The target was the response regulator with CheY-like receiver, AAA-type ATPase, and DNA-binding domains from Thermus.

Target sequence: MAALSDALLFMSRNEALRAYLELVLTEKGIPVVYFDSAREGLFWLVDHTPRAILLDTDLDVDPFAVASRIRHVRRLKDIPLGVIIEPQEKLRTTAEVVRVRPLEKPLTREKLFGFLQAG

Starting minibinder sequence: MTLEEAAKKYGKFLVKLKKYPEPLYAQTDPDFPDAFIFLDKDGDEEAILPKSSDPYTHKLGLKILN

Here is the predicted structure of the unmutated complex.
């Protein structure tokens, strides 16, 4: 049985965004598990069930394809799943089709905490 | 034997993963060809593994049961 985790799983090539998330979430005692590739993140997900999953568009694989795949995994399908996007109508529509929470830049504390409460 | 070799030889096959109490059925994903999926006995997907992770399956305690 895959281990339950208190962590937010974050996949992004953007180290500055990782640092921001760690700073903000440390205030709430929420650990961040970070990978700069979708491969490593998906590998980690085999053995772990995080509290939430957050994908950046700056990633080695299309984050919407990754999100769509995660939605098919029974133990992962109901976990809060977000994609950080530019504020564009096309990307909002894509997020709706894939059924992921779009988090439009700038990624404010309010947006981040609102996402973590969804679930 | 790697997961890719097993998939070529058997198509759908049984694996044991250390963290999963029951064996799972493994196969390639026809809709996401860069991945293996692991299904329970009822056909529900329990996990997905990128094919590029095939050399690292020992970290999952994976054993092919065929």
């Amino acid at each position: 049985m895959a281990a339950l985790s208190d962590a937010l799983l974050f996949m992004s090539r953007n180290e500055a965004l990782r640092a921001y998330l760690e700073l903000v979430l440390t205030e709430k005692g929420i650990p961040v598990v970070y990978f700069d590739s979708a491969r490593e993140g998906l590998f980690w997900l085999v053995d772990h069930t995080p509290r939430a999953i957050l994908l950046d568009t700056d990633l080695d694989v299309d984050p919407f394809a990754v999100a769509s795949r995660i939605r098919h995994v029974r133990r992962l399908k109901d976990i809060p799943l977000g994609v950080i996007i530019e504020p564009q109508e096309k990307l909002r529509t894509t997020a709706e089709v894939v059924r992921v929470r779009p988090l439009e830049k700038p990624l404010t504390r309010e947006k981040l905490f609102g996402f973590l409460q969804a679930g | 034997m790697t997961l890719e070799e097993a998939a070529k030889k058997y198509g759908k096959f049984l694996v044991k993963l250390k963290k999963y109490p029951e064996p799972l059925y493994a196969q390639t994903d026809p809709d996401f060809p860069d991945a293996f999926i692991f299904l329970d006995k009822d056909g529900d997907e329990e996990a997905i593994l990128p094919k590029s992770s095939d050399p690292y399956t020992h970290k999952l305690g994976l054993k092919i049961l065929n």

Every structure and every effect on binding described here was predicted by computation, not measured.

## Step 1: L17A

L17A came out behind the starting design in the prediction and was dropped. Leu17, in a binder loop, had only grazed the target's Val46, and the alanine variant could not be placed reliably on the target. So marginal a contact hardly explained the loss; the larger side chain may have supported the binder's own loop.

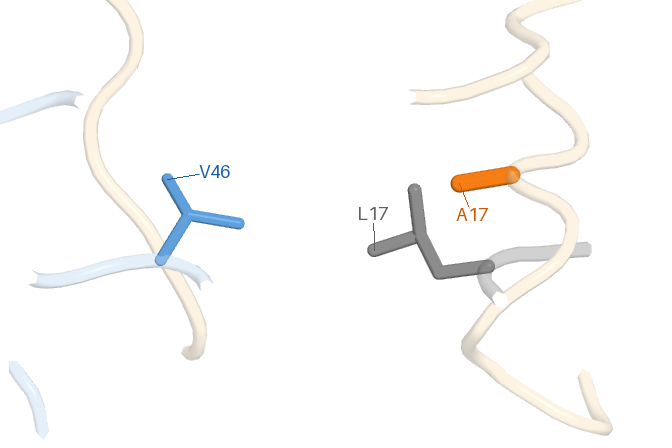
L17A beside target Val46, with the old side chain in gray, the new one in orange and the target residue in blue. The close-ups each come from a single predicted structure, whose polar contacts are dashed; the text counts only contacts that most of the models share.

## Step 2: E45I

The calculation disfavored E45I, so the starting design remained the parent. The binder's loop residue Glu45 had formed a salt bridge with target Arg69, rested against His72 and Val73, and shared a backbone hydrogen bond with Arg74. The variant had no dependable binding geometry. Isoleucine cannot pair with a positive charge, which may have mattered in this parent.

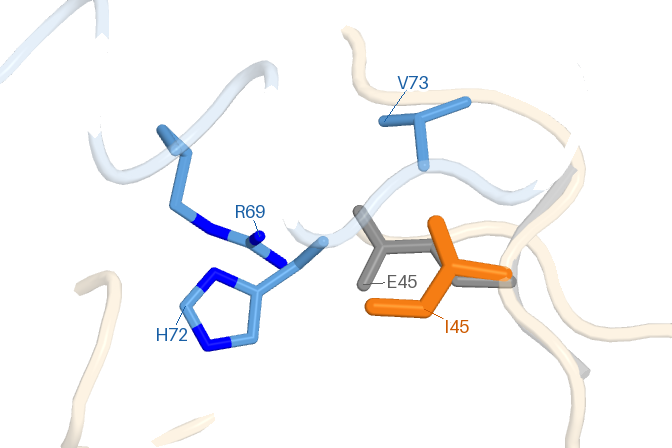
E45I laid onto the parent's pose, with target Arg69, His72 and Val73.

## Step 3: K59Q

K59Q was predicted to be harmful and was not kept. From its binder loop, Lys59 had made only glancing contact with the target's Phe43 and Asp47, and the variant's placement was uncertain. Removing a positive charge near an aspartate could have cost some attraction, but the contacts offered no firm explanation.

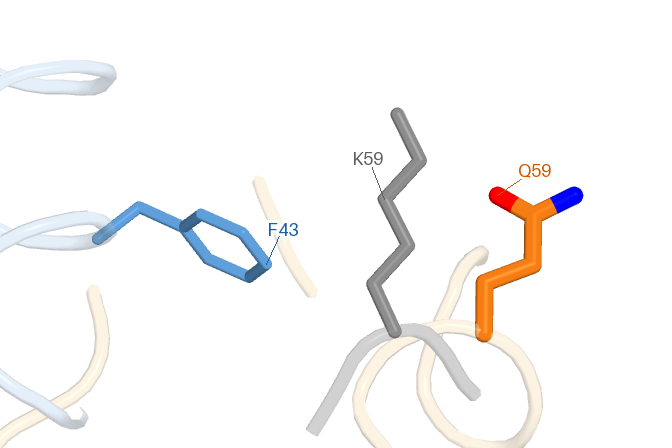
K59Q superimposed on the parent's pose, next to target Phe43.

## Step 4: Y56S

With Y56S the modelled interaction got weaker, and the parent stayed. Tyr56, another binder loop residue, had leaned on Phe43 in a target helix. No reliable complex emerged with serine, whose short polar side chain probably could not cover the phenyl ring as a second aromatic ring could.

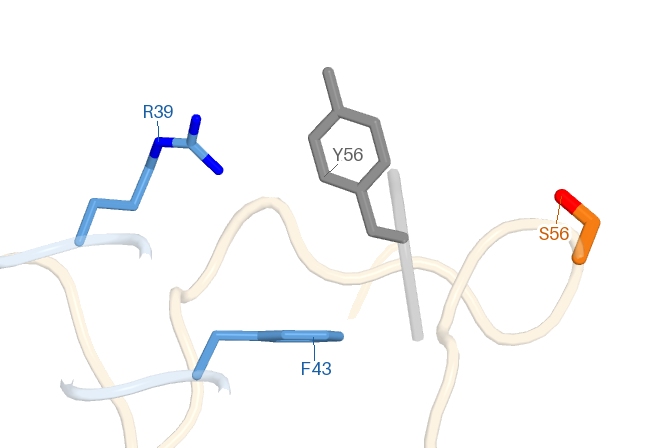
Y56S laid onto the parent's pose, with target Arg39 and Phe43.

## Step 5: S53M

S53M was far superior by the score and became part of the parent. In the loop after the binder's fourth strand, Ser53 had touched only the target's Phe43, whereas Met53 lay against both Phe43 and Arg39. Methionine is long, flexible and nonpolar, so it plausibly covered the ring and the hydrocarbon stem of the arginine together. A contact between binder Pro21 and target Met1 disappeared without cancelling the gain.

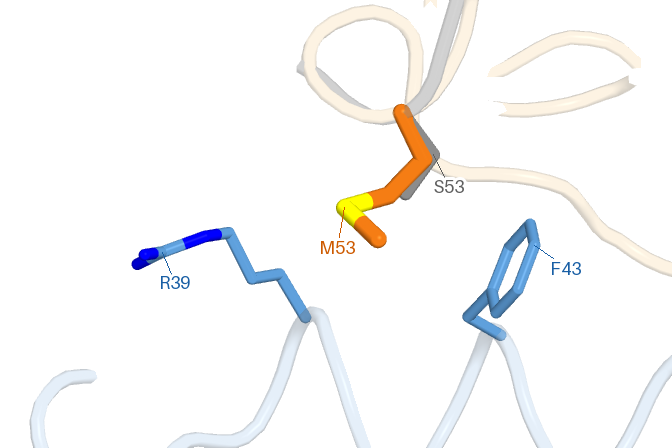
S53M with target Arg39 and Phe43.

## Step 6: L60V

L60V was inferior to the new parent by the score and was set aside. The binder's loop residue Leu60 had rested on target Phe43 and Val46. Valine kept both and added Asp47, but binder Ala47 lost its contact with target Val46. The shorter, beta-branched side chain may have shifted the packing around this nonpolar patch, so that touching more residues did not mean a better fit.

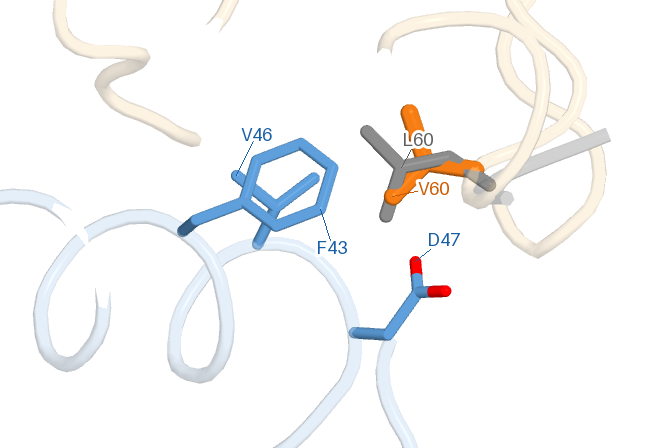
L60V with target Phe43, Val46 and Asp47.

## Step 7: Y20L+D44E

Y20L+D44E came out far behind in the prediction, and neither change was kept. In one binder loop, Tyr20 had touched target Ala2 and hydrogen-bonded to Arg75 and the backbone of Val46. In another, Asp44 had lain against target Arg74 and formed a salt bridge with it. The variant could not be positioned with confidence. Leucine has no hydroxyl for hydrogen bonding, while glutamate keeps the charge at a longer reach. That made Y20L the likelier cause, although the pair did not separate the two.

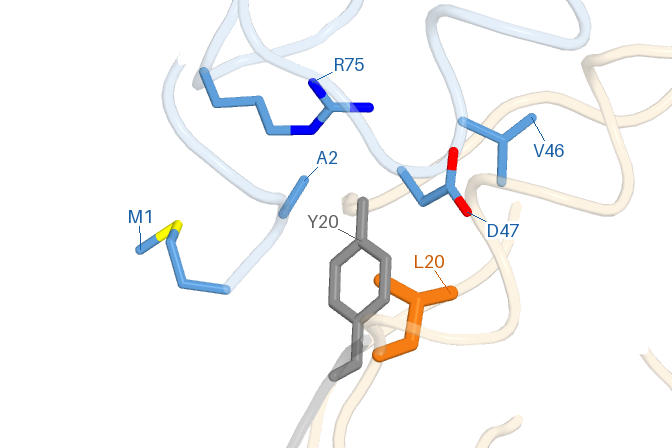
Y20L overlaid on the parent's pose, with target Met1, Ala2, Val46, Asp47 and Arg75.

## Step 8: P21Y+M53Q

The calculation strongly disfavored P21Y+M53Q, leaving the parent as it was. Of these binder loop residues, Pro21 had scarcely reached target Met1, while Met53 had covered Arg39 and Phe43. No trustworthy arrangement was found for the variant. Glutamine is about as long as methionine but polar, and may have undone the nonpolar packing gained in step 5. Replacing proline could also have loosened its loop.

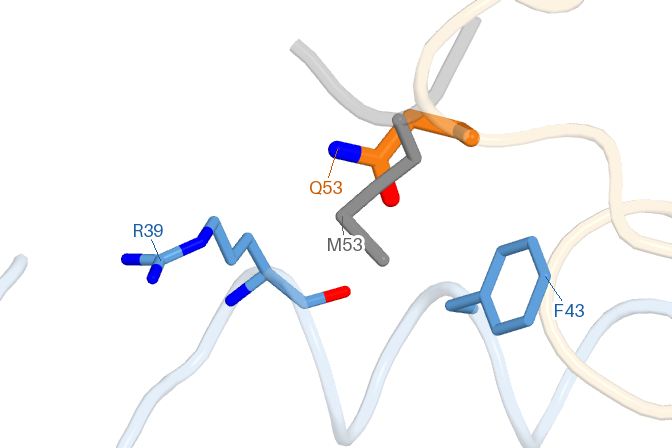
M53Q laid onto the parent's pose, beside target Arg39 and Phe43.

## Step 9: L17V

L17V was predicted to be harmless, finishing about level with the parent, which kept its leucine. The faint contact between binder Leu17 and target Val46 gave way to no consistent contact at all. Since valine was tolerated where alanine had not been, this position seemed to need some nonpolar bulk, perhaps for the binder's own structure, more than it needed to touch the target.

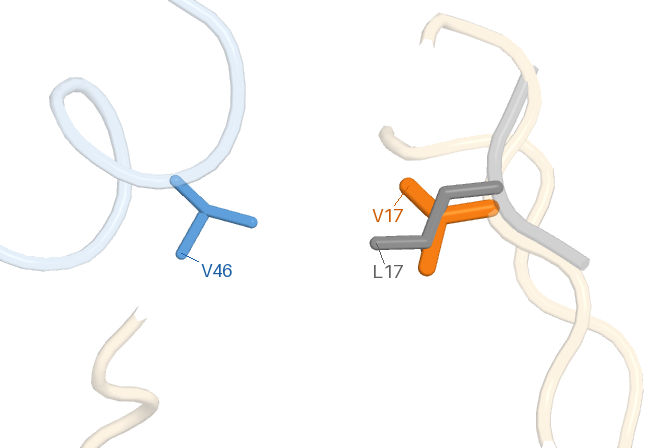
L17V near target Val46.

## Step 10: E46Y

The modelled interaction got much weaker with E46Y, and the change was discarded. Glu46, on the binder's fourth strand, had made a salt bridge with target Arg74 and a hydrogen bond from its backbone to Arg75. The tyrosine variant had no well-defined position on the target. A bulky, uncharged ring was presumably a poor substitute for a carboxylate beside these arginines.

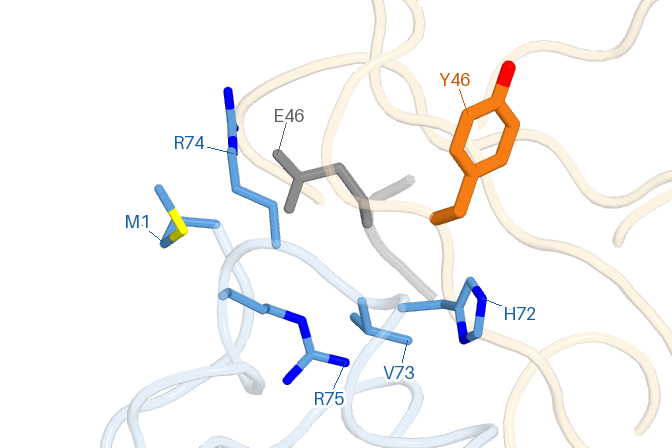
E46Y superimposed on the parent's pose, with target residues including Val73, Arg74 and Arg75.

## Step 11: A47M+I48V

A47M+I48V was far inferior by the score and was not carried forward. These neighbors on the binder's fourth strand had touched different target helices, Ala47 meeting Val46 and Ile48 meeting Arg69. The prediction left the variant's placement unresolved. Methionine may have crowded a space suited to a methyl group, or valine may have fallen short of the arginine; the two effects could not be told apart.

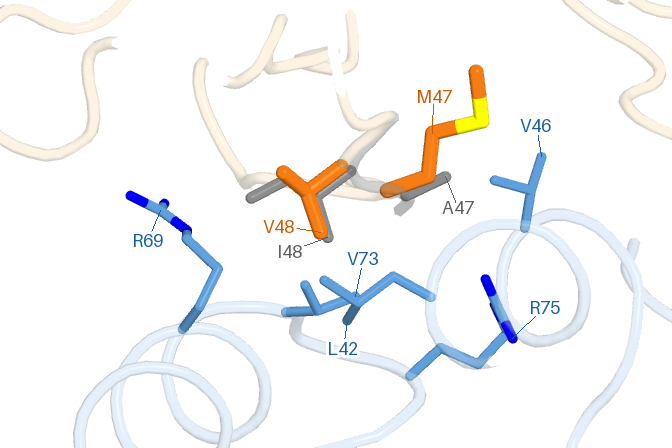
A47M+I48V with target Leu42, Val46, Arg69, Val73 and Arg75.

## Step 12: Y56G

Y56G was predicted to be very harmful, so the binder kept Tyr56. Glycine removed the ring that had rested on target Phe43, and no credible complex was obtained. Together with the serine result, this suggested that the position needed a large side chain over Phe43. Glycine may also have made the loop more flexible.

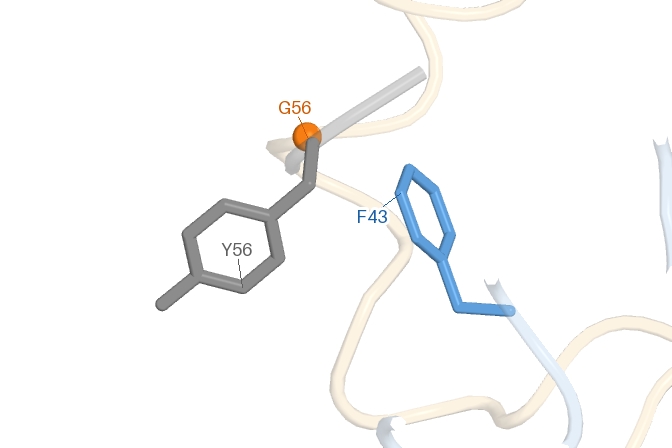
Y56G beside target Phe43.

## Step 13: L49M

The calculation favored L49M, and it joined S53M in the parent. On the binder's fourth strand, Met49 contacted the same target residues as Leu49 had, Phe43 and Val46, while binder Tyr20 gained a contact with target Asp47. The unchanged partners at position 49 did not explain the gain, though an unbranched, flexible side chain may have fitted that surface more closely.

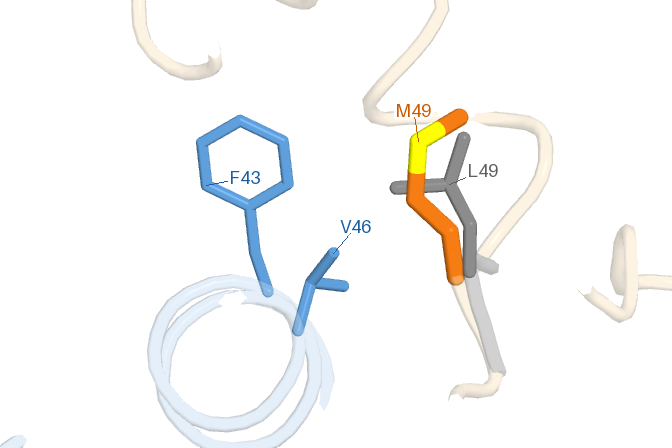
L49M with target Phe43 and Val46.

## Step 14: K19I+E45I

K19I+E45I came out ahead in the prediction, and both loop changes were carried forward. Binder Lys19 had touched target Asp47 and hydrogen-bonded to His48 and, backbone to backbone, to Met1. Ile19 gave up those bonds and lay against the target's Ala2, Ala3 and Asp47. Binder Ile45 kept the contact with target Val73 and the backbone hydrogen bond with Arg74, but lost His72 and the salt bridge with Arg69. Meanwhile binder Asp34 formed its own salt bridge with Arg69, and binder Phe32 moved from that arginine to His72.

E45I alone had been disfavored in step 2, on an earlier parent. Here, nonpolar packing by Ile19 may have outweighed its cost, or Asp34 may have replaced the lost charge pairing. Neither change could be credited separately.

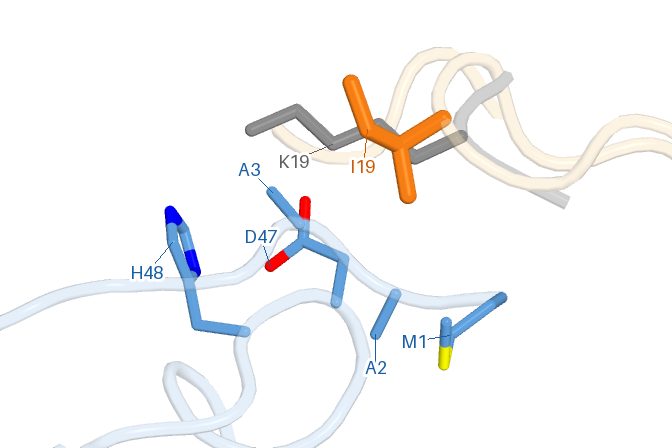
K19I with target Met1, Ala2, Ala3, Asp47 and His48.

## Step 15: E46R

E46R was strongly disfavored by the calculation, and the parent was retained. The change put a positive charge where binder Glu46 had paired with target Arg74 and bonded through its backbone to Arg75. The variant could not be placed reliably. Repulsion was plausible, but since neutral tyrosine had also fared badly, the lost salt bridge was the simplest shared explanation.

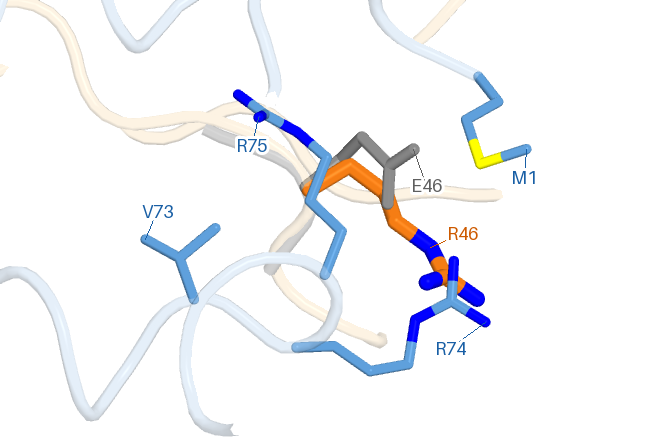
E46R laid onto the parent's pose, with target Met1, Val73, Arg74 and Arg75.

## Step 16: A47W

With A47W the modelled interaction became far weaker, and the binder kept its alanine. The methyl group of Ala47 had sat against target Val46, and the tryptophan variant had no convincing binding geometry. The indole was probably too large for the gap between the binder's strand and the target's helix, a reading consistent with the methionine variant in step 11.

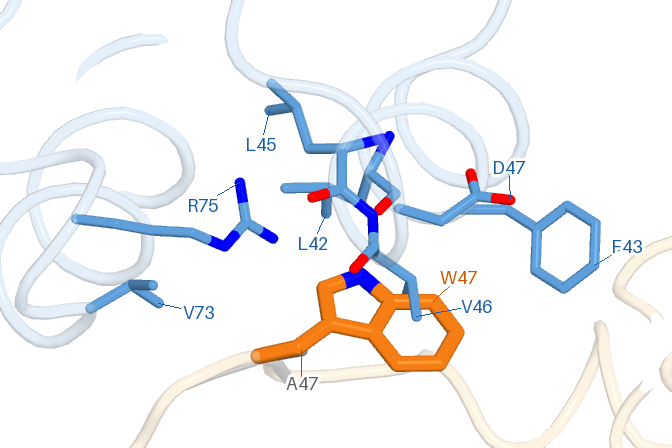
A47W overlaid on the parent's pose, with target residues including Leu42, Val46, Val73 and Arg75.

## Step 17: A35W+M49L

A35W+M49L fell far behind in the prediction, and both changes were dropped. On the binder's third strand, Ala35 had only brushed target Arg69, whereas Trp35 reached Leu42, Val66 and Arg69. The restored binder Leu49 kept target Phe43 but lost Val46.

Contacts shifted elsewhere too. Binder Asp29 gained a salt bridge with target Arg69, and binder Phe32 met target Ala65. Binder Ile19 gained a backbone hydrogen bond with target Met1 but left Ala3, and binder Tyr20 left target Ala2 and Asp47. The tryptophan may have wedged the binder into a poorer position, although reversing the favorable L49M probably contributed.

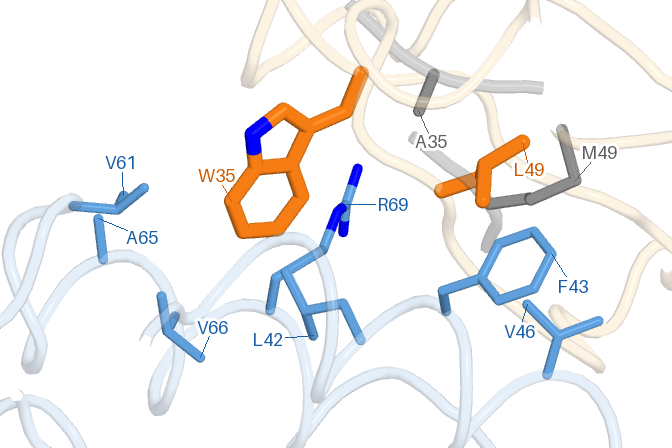
A35W+M49L with target residues including Leu42, Phe43, Val46, Val66 and Arg69.

## Step 18: I19R

I19R was about equal to the parent by the score, so isoleucine stayed. In the binder loop, Arg19 kept the contacts with target Ala3 and Asp47, lost Ala2, and added a salt bridge with Asp47. The new charge pair may have roughly offset the lost nonpolar packing, suggesting that this position could work with either chemistry.

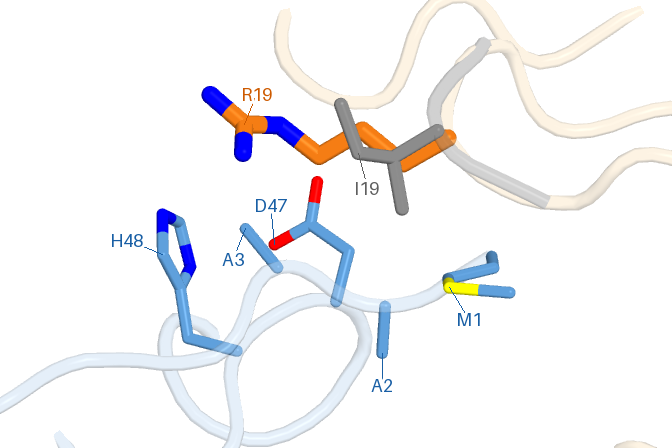
I19R with target Met1, Ala2, Ala3, Asp47 and His48.

## Step 19: D44Y

D44Y was predicted to be very harmful and was not adopted. In this parent, the binder's loop residue Asp44 had rested against target Arg74 without the salt bridge seen earlier. The variant's position on the target was uncertain. That contact alone did not account for so large a loss; tyrosine may have disturbed the loop or reduced the negative charge around Arg74.

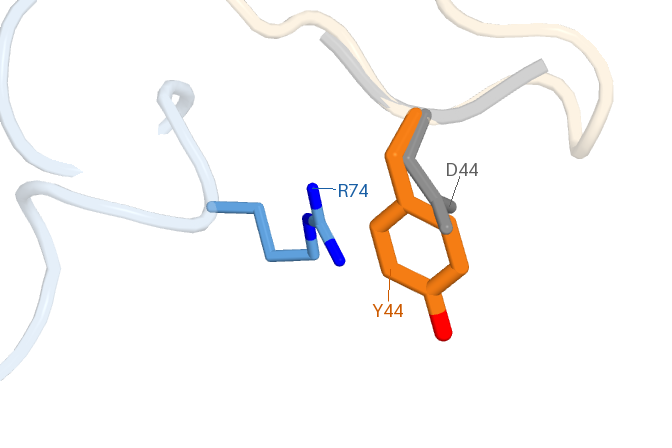
D44Y superimposed on the parent's pose, beside target Arg74.

## The final design and what the predictions favored

The best design was the parent from step 14, carrying K19I+E45I+L49M+S53M. It was far superior to the start by the score, and its interface was predicted with confidence.

Final sequence: MTLEEAAKKYGKFLVKLKIYPEPLYAQTDPDFPDAFIFLDKDGDIEAIMPKSMDPYTHKLGLKILN

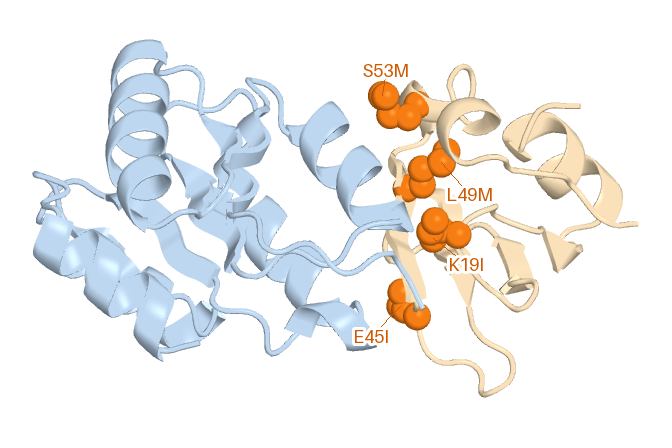
The whole final complex, with the target in pale blue, the binder in pale orange and the side chains that differ from the start as orange spheres.

The predictions favored close nonpolar cover of the target helix bearing Arg39, Leu42, Phe43 and Val46. The binder supplied it mainly through Phe38, Ala47, Met49, Pro50, Met53, Tyr56 and Leu60. Methionine was preferred to serine at binder position 53 by a large margin, and to leucine at 49. Size requirements were local: position 47 favored a small side chain, 56 its aromatic ring and 60 leucine over valine. Binder Lys59, which touched target Phe43 in the final complex, was preferred to glutamine.

Around the target's Arg69, Arg74 and Arg75, the calculation favored acidic partners and hydrogen bonds. Binder Asp40 and Glu46 paired with Arg74, with Asp44 alongside, and binder Asp34 paired with Arg69. Binder Tyr20 linked the two regions by hydrogen-bonding to target Arg75 and the Val46 backbone. Binder position 45 bonded through its backbone and accepted isoleucine in the final combination, though not alone in the starting design. Position 19 took isoleucine or arginine about equally, and position 17 leucine or valine.

The changes to avoid, by these predictions, were shrinking binder Tyr56 or Leu60, cutting Leu17 to alanine, replacing the acids at 44 or 46 with bulky non-acidic residues, and enlarging Ala47. Removing Tyr20, putting glutamine at 53 and putting tryptophan at 35 were also suspect, although each was tested only alongside another change.